Nanobody mutations against a bacterial tRNA (Mo5U34)-methyltransferase

This site on the bacterial tRNA (Mo5U34)-methyltransferase poses a problem of mixed chemistry. Its strands and neighbouring helices place greasy side chains right beside acidic and basic ones, so a binder has to cover hydrophobic surface without stranding a charge. The binder here is a 125-residue nanobody. All structures are computed models, and every effect on binding is a prediction drawn from them rather than a measurement.

Target sequence: MLYHRKSPLDHLSQLKAQLVRGGELVLETLVIDGDINDVLVPADRYAKMKNIYFIPSVAALINWLEKVGFKNVRCVDEAITTLEEQRKTDWLENESLVDFLDPNDHSKTIEGYPAPKRAVILANA

Starting nanobody: QVQLVESGGGSVQAGGSLRLSCAASGQSSSVIVTGWFRQAPGKEREGVAALFLRIERTYYADSVKGRFTVSLDNAKNTVYLQMNSLKPEDTALYYCAAGALGVALILGLELYDYWGQGTQVTVSA

Computed backbone of the complex, before any changes:
Amino acid sequence: MLYHRKSPLDHLSQLKAQLVRGGELVLETLVIDGDINDVLVPADRYAKMKNIYFIPSVAALINWLEKVGFKNVRCVDEAITTLEEQRKTDWLENESLVDFLDPNDHSKTIEGYPAPKRAVILANA
Amino acid sequence: QVQLVESGGGSVQAGGSLRLSCAASGQSSSVIVTGWFRQAPGKEREGVAALFLRIERTYYADSVKGRFTVSLDNAKNTVYLQMNSLKPEDTALYYCAAGALGVALILGLELYDYWGQGTQVTVSA
């Protein structure tokens, strides 16, 4: 998972190197709202998870993929994870999303960070 | 914990059809991708088909495009592989797989965290 990597750009470069020329990457990861310069670095936990190093905005993530040499980089899905979105994509029973959110403000994690968003990025090597 | 159990394998003549089923049980924090892999005798396991649940997007190995269709019945927690126009080269042990989170190659083994034990498909000339 990209947000568990201490060196996310090196990881993306390794993935690119495993693809044939023009091969496609599908990346589904956590993102935050923001511009090209926005990357969240949690002090301890994010949504009760340990070992979360970098959570970029979509724009920052696209920039990272382009910097390591991917082409045709685009976001094809972006959603705040909600109870309705969890049920829509729930092939199996999952943990309740509300256990990771601030009970008084579902736009925030229990630690006070922006609530998780998921993005699906497509790119070609 | 997720458990996957494949069924629907068997013997068929070239040009025939089979539908594989994968029944899923247990819980996962999030499943983003499900798919099918196969392993012919003396060969490495290879990706056949993938379904990304959130974006409802399907991917196929070039060798099966236009002949195989992956789908999901969310109400039954069951993934299907419809295999048409079968060839002797499709003879293999077929595995169902699911991935919870990650960055990986679309049909790469590293995207998938959960695996079934496999169901045999044999296609005679």

Residues are numbered sequentially along each chain, without an antibody numbering scheme. At the start, the nanobody's CDR3 lies against target Leu15, Gln18, Leu19 and the strand from Glu24 to Leu27. CDR2 reaches target Glu28, Asp77, Glu85 and Val120, while CDR1 and several framework residues gather around target Trp91. This is the first working design, and each mutant is built on and compared with the working design of the moment.

1. The mutant combines I55P in CDR2 with E110P in CDR3. Binder Ile55 packs against target Asp77 and Val120, and binder Glu110 only grazes target Gln18. The I55P/E110P variant is predicted to lose affinity and is set aside. It has no reliable docked model, so new contacts cannot be read. Proline removes a backbone NH and restricts the chain, which could distort either loop, but the two effects cannot be separated.

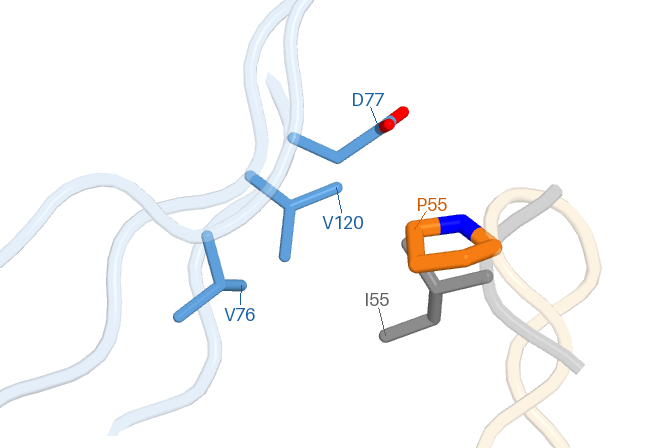
I55P beside target Val76, Asp77 and Val120, with the old side chain in gray, the new one in orange and target residues in blue. Each close-up shows one of several predicted models, with close polar atoms joined by dashes; only those that persist from model to model count as bonds in the text.

2. A104L enlarges a CDR3 alanine that lightly brushes target Leu25 and Val26. Against the working design, the prediction is worse, and Ala104 stays. The model settles on no convincing placement. A larger side chain may be hard to accommodate with the loop and its neighbours as they now stand, though no contacts are available to show this.

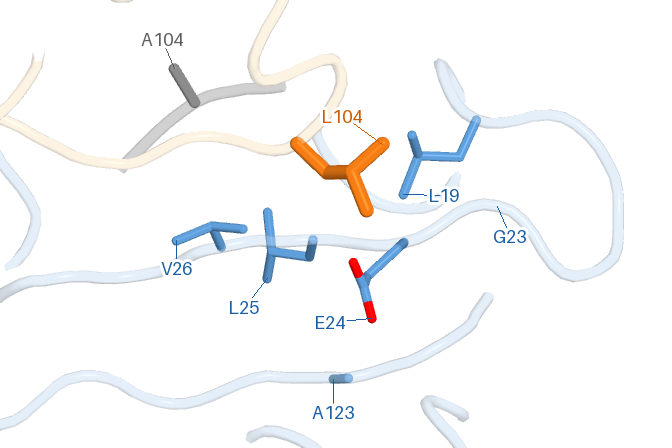
A104L laid onto the earlier design's pose, with target Leu19, Gly23, Glu24, Leu25, Val26 and Ala123.

3. R54Y replaces a CDR2 arginine that forms salt bridges with target Glu28 and Glu85 and packs against target Asp77, Thr89 and Arg118, despite sharing the charge of the last. Following R54Y, the binder is expected to hold the target less tightly, so Arg54 is retained. No trustworthy complex emerges. Tyrosine offers bulk and a hydroxyl but no positive charge, which probably leaves this acidic cluster without a partner.

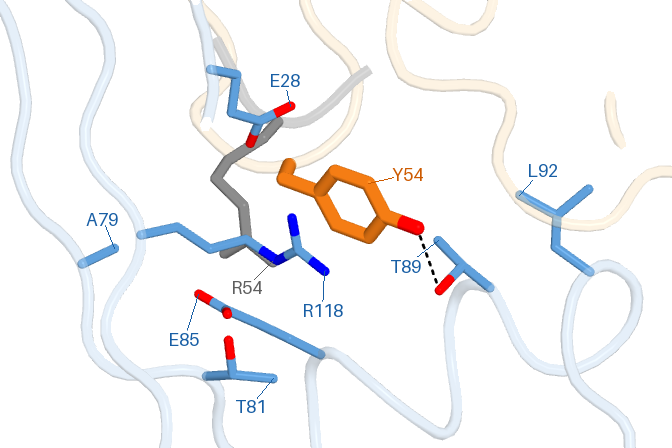
R54Y among target Glu28, Ala79, Thr81, Glu85, Thr89, Leu92 and Arg118.

4. S30Y in CDR1 is paired with G102R in CDR3. Binder Ser30 makes a hydrogen bond to target Arg118 and a backbone hydrogen bond to target Asn94, while binder Gly102 sits at the fringe of target Met1, Leu27 and Glu28. This variant is predicted to lose affinity and is dropped. Its position on the target is uncertain. Both mutations put a large side chain where a small one stood, so crowding at either site is plausible.

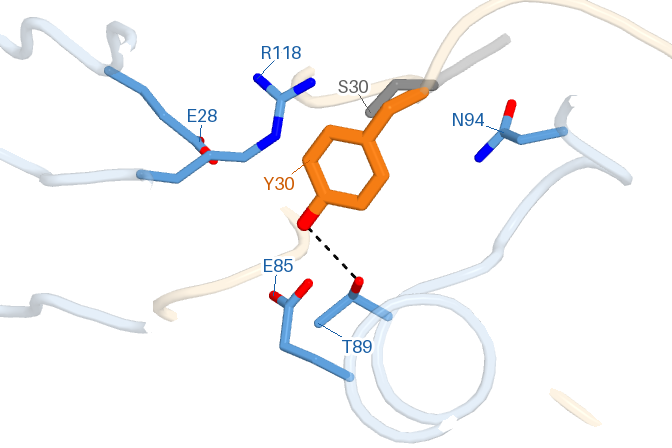
S30Y near target Glu28, Glu85, Thr89, Asn94 and Arg118.

5. I106S shortens a CDR3 residue that packs on target Glu24 and Val26. The comparison predicts better binding, and the mutant becomes the working design. Ser106 itself makes only slight contact with target Glu24. The gains lie elsewhere: binder Arg57 now forms a salt bridge with that glutamate and packs on target Leu122, and binder Leu53 meets target Trp91. Removing a branched hydrophobic group from beside the carboxylate may give the arginine room to pair with it.

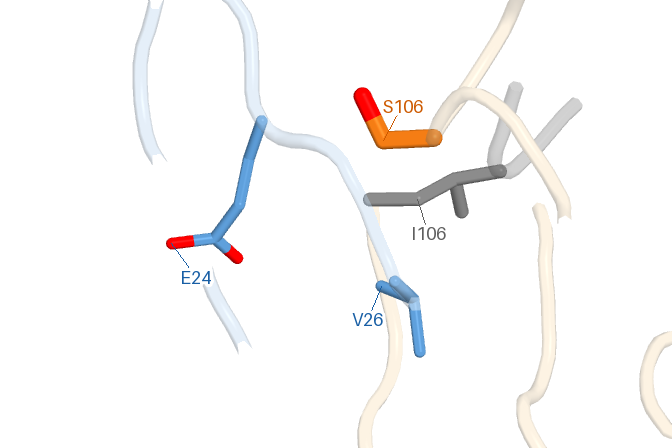
I106S next to target Glu24 and Val26.

6. F52H alters a CDR2 ring that rests on target Val26. With F52H, the binder is expected to bind less tightly, and Phe52 stays. His52 still packs on target Val26 and adds packing and a hydrogen bond to target Glu28. Binder Val31 and Leu105 also pick up contacts, with target Leu92 and Val26 respectively. However, binder Arg54 loses target Val120, binder Tyr59 loses target Val26, and binder Asn77 loses target Leu92. The new hydrogen bond apparently does not repay a more polar ring on a hydrophobic patch and the rearrangement around it.

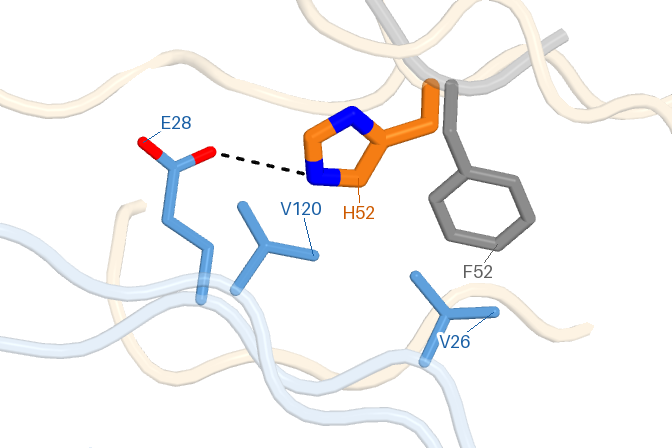
F52H with target Val26, Glu28 and Val120.

7. I32K in CDR1 comes together with A104L in CDR3. Binder Ile32 packs on target Glu28, and binder Ala104 by now shares a backbone hydrogen bond with target Val26. The variant is predicted to gain a great deal of affinity, and both mutations enter the working design. Lys32 forms a salt bridge with target Glu28 and touches target Met1, although it lies close to the positive target Arg118. Leu104 keeps the backbone bond and adds packing on target Val26. Binder Phe52 gains target Glu28 and Val120, binder Ile55 gains target Asp77, and binder Thr34 leaves target Trp91. Charge pairing and added hydrophobic cover both make chemical sense, but neither is isolated. A104L fared worse alone in mutant 2, so its value may depend on Lys32, Ser106 or both.

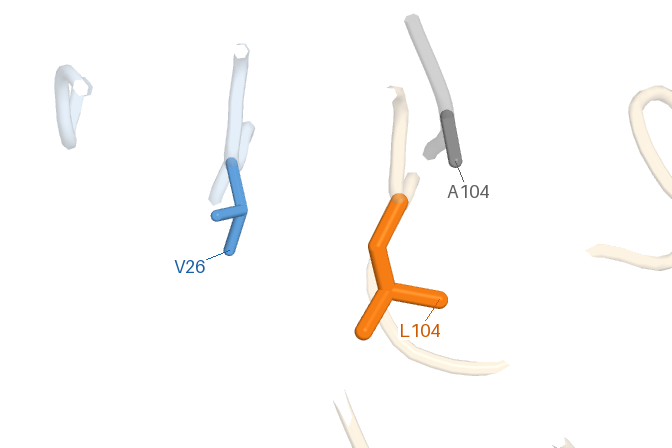
A104L against target Val26.

8. L105D changes a CDR3 leucine that packs on target Leu15, Gln18 and Leu19. Relative to the working design, the prediction is far worse, and Leu105 is kept. The mutant cannot be placed with confidence. Aspartate would bring a charge against two leucines, probably paying to shed water with no positive partner in return.

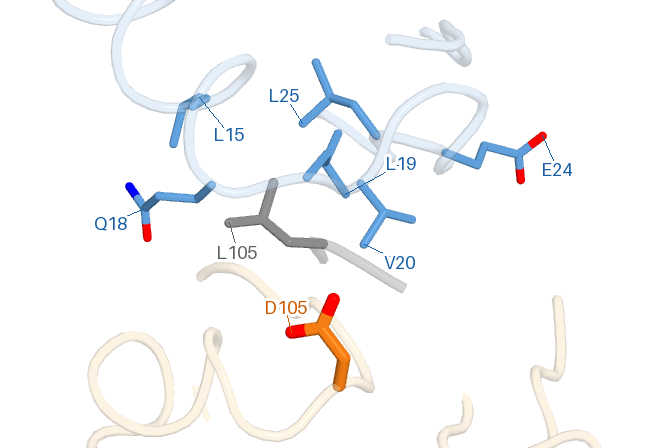
L105D laid onto the earlier design's pose, with target Leu15, Gln18, Leu19, Val20, Glu24 and Leu25.

9. L101A and L104V trim two CDR3 leucines. Binder Leu101 skims target Met1 and Glu28, while binder Leu104 both packs on target Val26 and bonds to its backbone. Following these mutations, modelled binding is much weaker, and neither is adopted. Ala101 is as marginal a contact as the leucine was, and Val104 keeps the backbone bond but loses the packing. Binder Ser106 loses its hydrogen bond to the backbone of target Glu24, and binder Glu110 loses target Gln18. New contacts from binder Leu4 and Thr34 to target Trp91, and from binder Ser28 to target Asn94, do not compensate. Valine may be too short to cover the strand, or Leu101 may support the loop's shape.

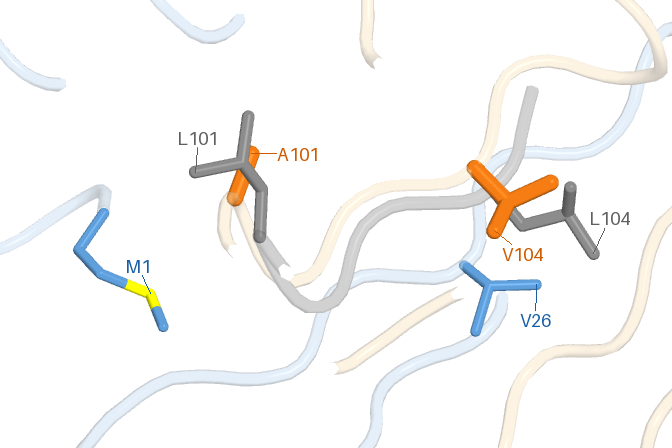
L104V and L101A with target Met1 and Val26.

10. A100P sits early in CDR3, where the alanine has only glancing contact with target Met1. The A100P variant is predicted to lose much of its affinity and is discarded. No dependable bound arrangement is found. With so little direct contact at stake, the likely cause is that proline disturbs the backbone conformation that presents the rest of the loop.

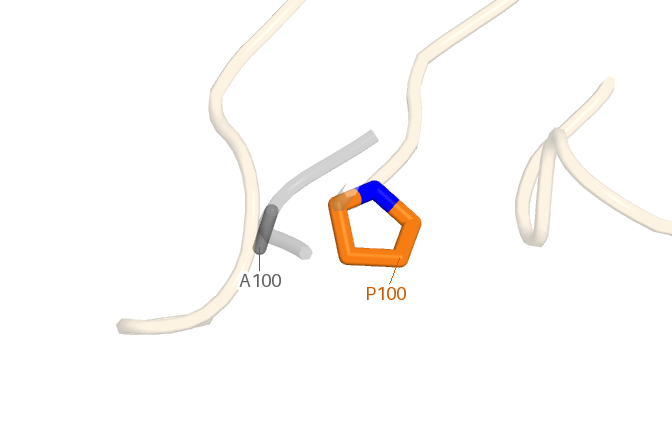
A100P, with no target residue close enough to be drawn.

11. Q27R in CDR1 accompanies L105T in CDR3. Binder Gln27 has no persistent target contact at this stage, and binder Leu105 lies on target Leu15, Gln18 and Leu19. The computed result is far worse than the working design, which stands. Arg27 just reaches target Asn94. Thr105 still packs on both target leucines and forms a hydrogen bond to target Gln18, and binder Lys32 gains a salt bridge with target Asp90. Yet the bond from binder Ser106 to the target Glu24 backbone disappears, as does the packing of binder Glu110 on target Gln18. Together with mutant 8, this suggests that position 105 prefers a larger hydrophobic side chain, although Q27R may contribute.

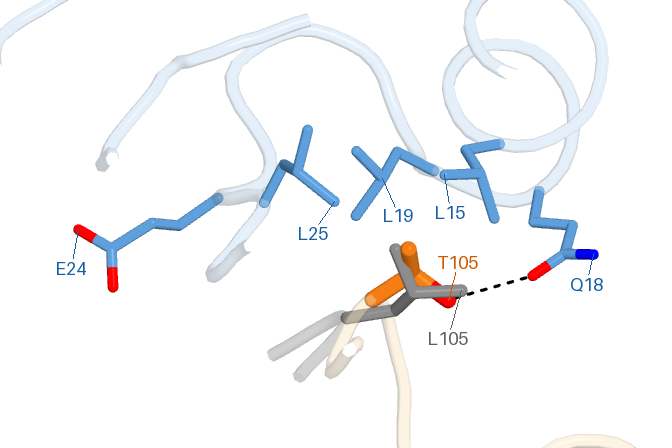
L105T with target Leu15, Gln18, Leu19, Glu24 and Leu25.

12. S30Y and K32Q both fall in CDR1. Binder Ser30 now has no lasting target contact, whereas binder Lys32 packs on target Met1 and Glu28 and forms a salt bridge with the latter. With both mutations, the binder is expected to bind far less tightly, and the pair is rejected. The docking is again unresolved. Neutral glutamine cannot keep the salt bridge, but Tyr30 also appeared in the poorly placed mutant 4, so either could be responsible.

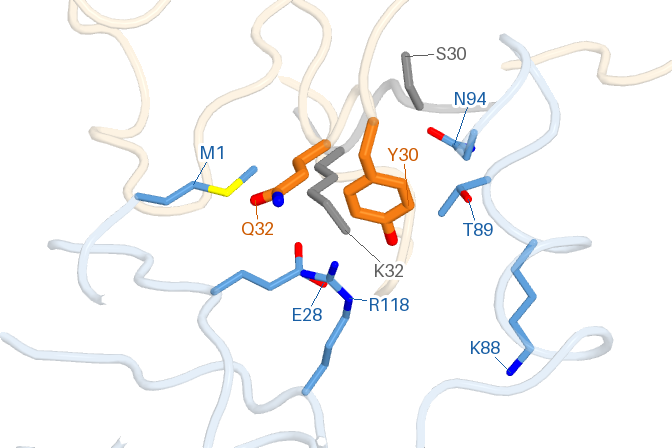
K32Q and S30Y with target Met1, Glu28, Lys88, Thr89, Asn94 and Arg118.

13. R57E reverses a CDR2 charge, and L104F puts a ring in CDR3. Binder Arg57 pairs with target Glu24 and packs on target Leu122, close to the like charge of target Arg74. Binder Leu104 covers target Val26. The variant is predicted to suffer a large loss of affinity and is not carried forward. Glu57 finds no stable partner, even with target Arg74 in the area, and Phe104 retains only the backbone bond to target Val26. Binder Phe52 loses target Glu28 and Val120, and binder Leu105 loses target Leu15. Repulsion from target Glu24 and a poorly fitting ring are both plausible causes.

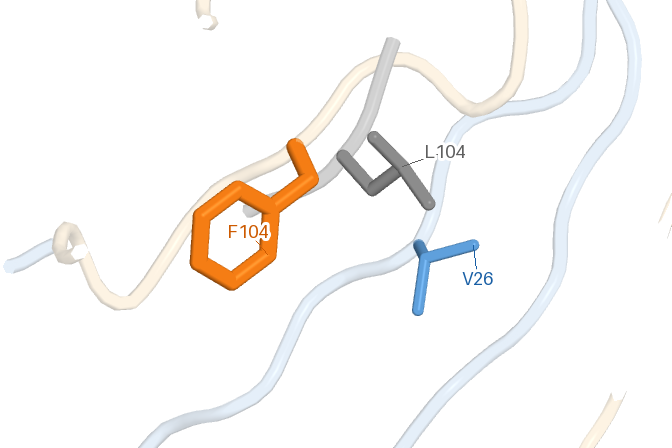
L104F beside target Val26.

14. V103I adds one carbon to a CDR3 valine that packs on target Leu15. Set against the working design, it is predicted to be better and takes its place. Ile103 keeps target Leu15 and also reaches target Leu27. The extra length probably fills hydrophobic space between the helix and the strand while preserving valine's branched shape.

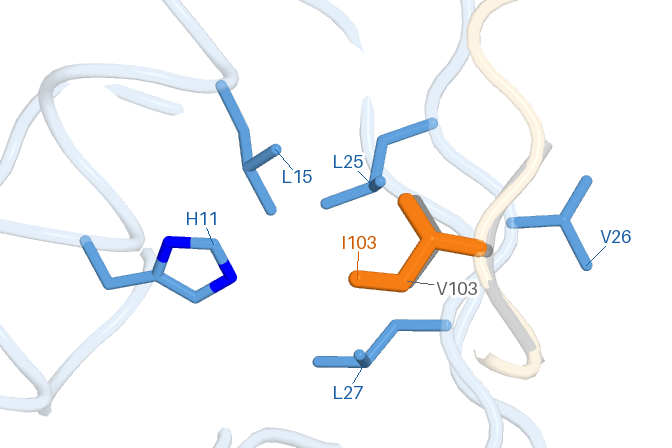
V103I among target His11, Leu15, Leu25, Val26 and Leu27.

15. S29F places a ring at a CDR1 position with no consistent target contact. Following S29F, the binder is expected to bind about as tightly as the working design, so Ser29 remains. Phe29 makes a backbone hydrogen bond to target Asn94, and binder Leu4 gains packing on target Trp91. The ring itself finds nothing on the target to pack against, which may explain why little changes.

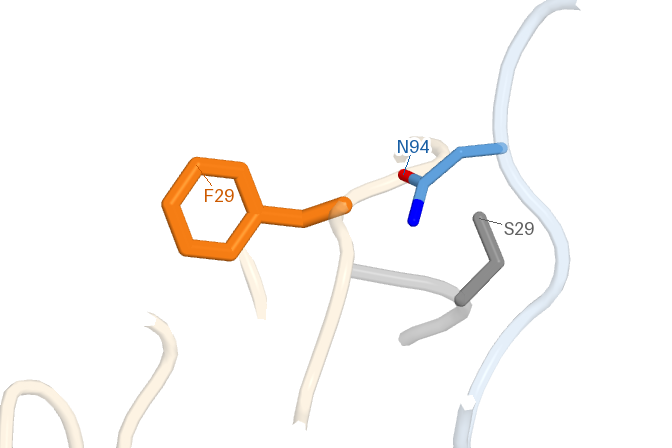
S29F near target Asn94, with the old binder laid onto the new pose.

The best design overall is mutant 14, which carries I32K, V103I, A104L and I106S. It is predicted to bind far better than the starting nanobody, and its interface is modelled with confidence.

Final nanobody: QVQLVESGGGSVQAGGSLRLSCAASGQSSSVKVTGWFRQAPGKEREGVAALFLRIERTYYADSVKGRFTVSLDNAKNTVYLQMNSLKPEDTALYYCAAGALGILLSLGLELYDYWGQGTQVTVSA

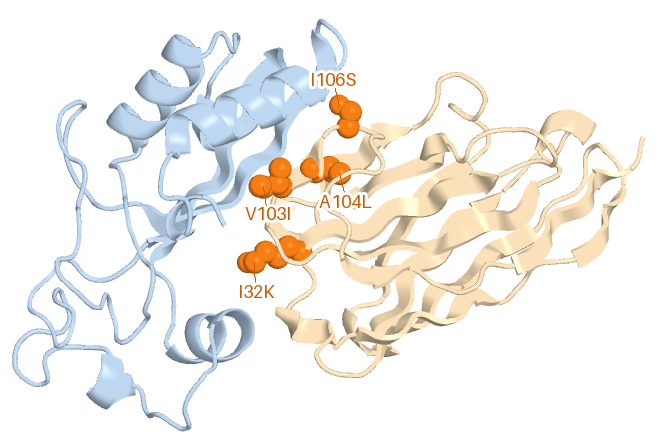
The whole final complex, with the target in pale blue, the binder in pale orange and the side chains that differ from the start as orange spheres.

For this target, the predictions favor a CDR3 that runs along the strand, with binder Gly102, Leu104 and Ser106 making backbone hydrogen bonds to target Glu28, Val26 and Glu24. Aliphatic side chains complete this contact: isoleucine at binder position 103 for target Leu15 and Leu27, leucine at 104 for target Val26, and leucine at 105 for target Leu15, Gln18 and Leu19. A small polar residue suits binder position 106. In CDR2, hydrophobic Phe52 and Ile55 between them cover target Val26 and Val120, and Tyr59 packs on the strand and bonds to target Glu24.

Around this core, the models favor positive charges facing the target's acids: binder Lys32 at target Glu28, binder Arg54 at target Asp77 and Glu85, and binder Arg57 at target Glu24. Nearby target arginines appear to be tolerated. They argue against removing these charges, making binder positions 52 or 105 polar, and putting proline at binder position 100. Valine or phenylalanine at 104, tyrosine at 30, arginine at 102 and proline at 55 or 110 are also suspect, though each was tested only alongside another mutation. Extra contacts around target Trp91 and Asn94 bring no consistent predicted benefit, and neither residue belongs to the final interface.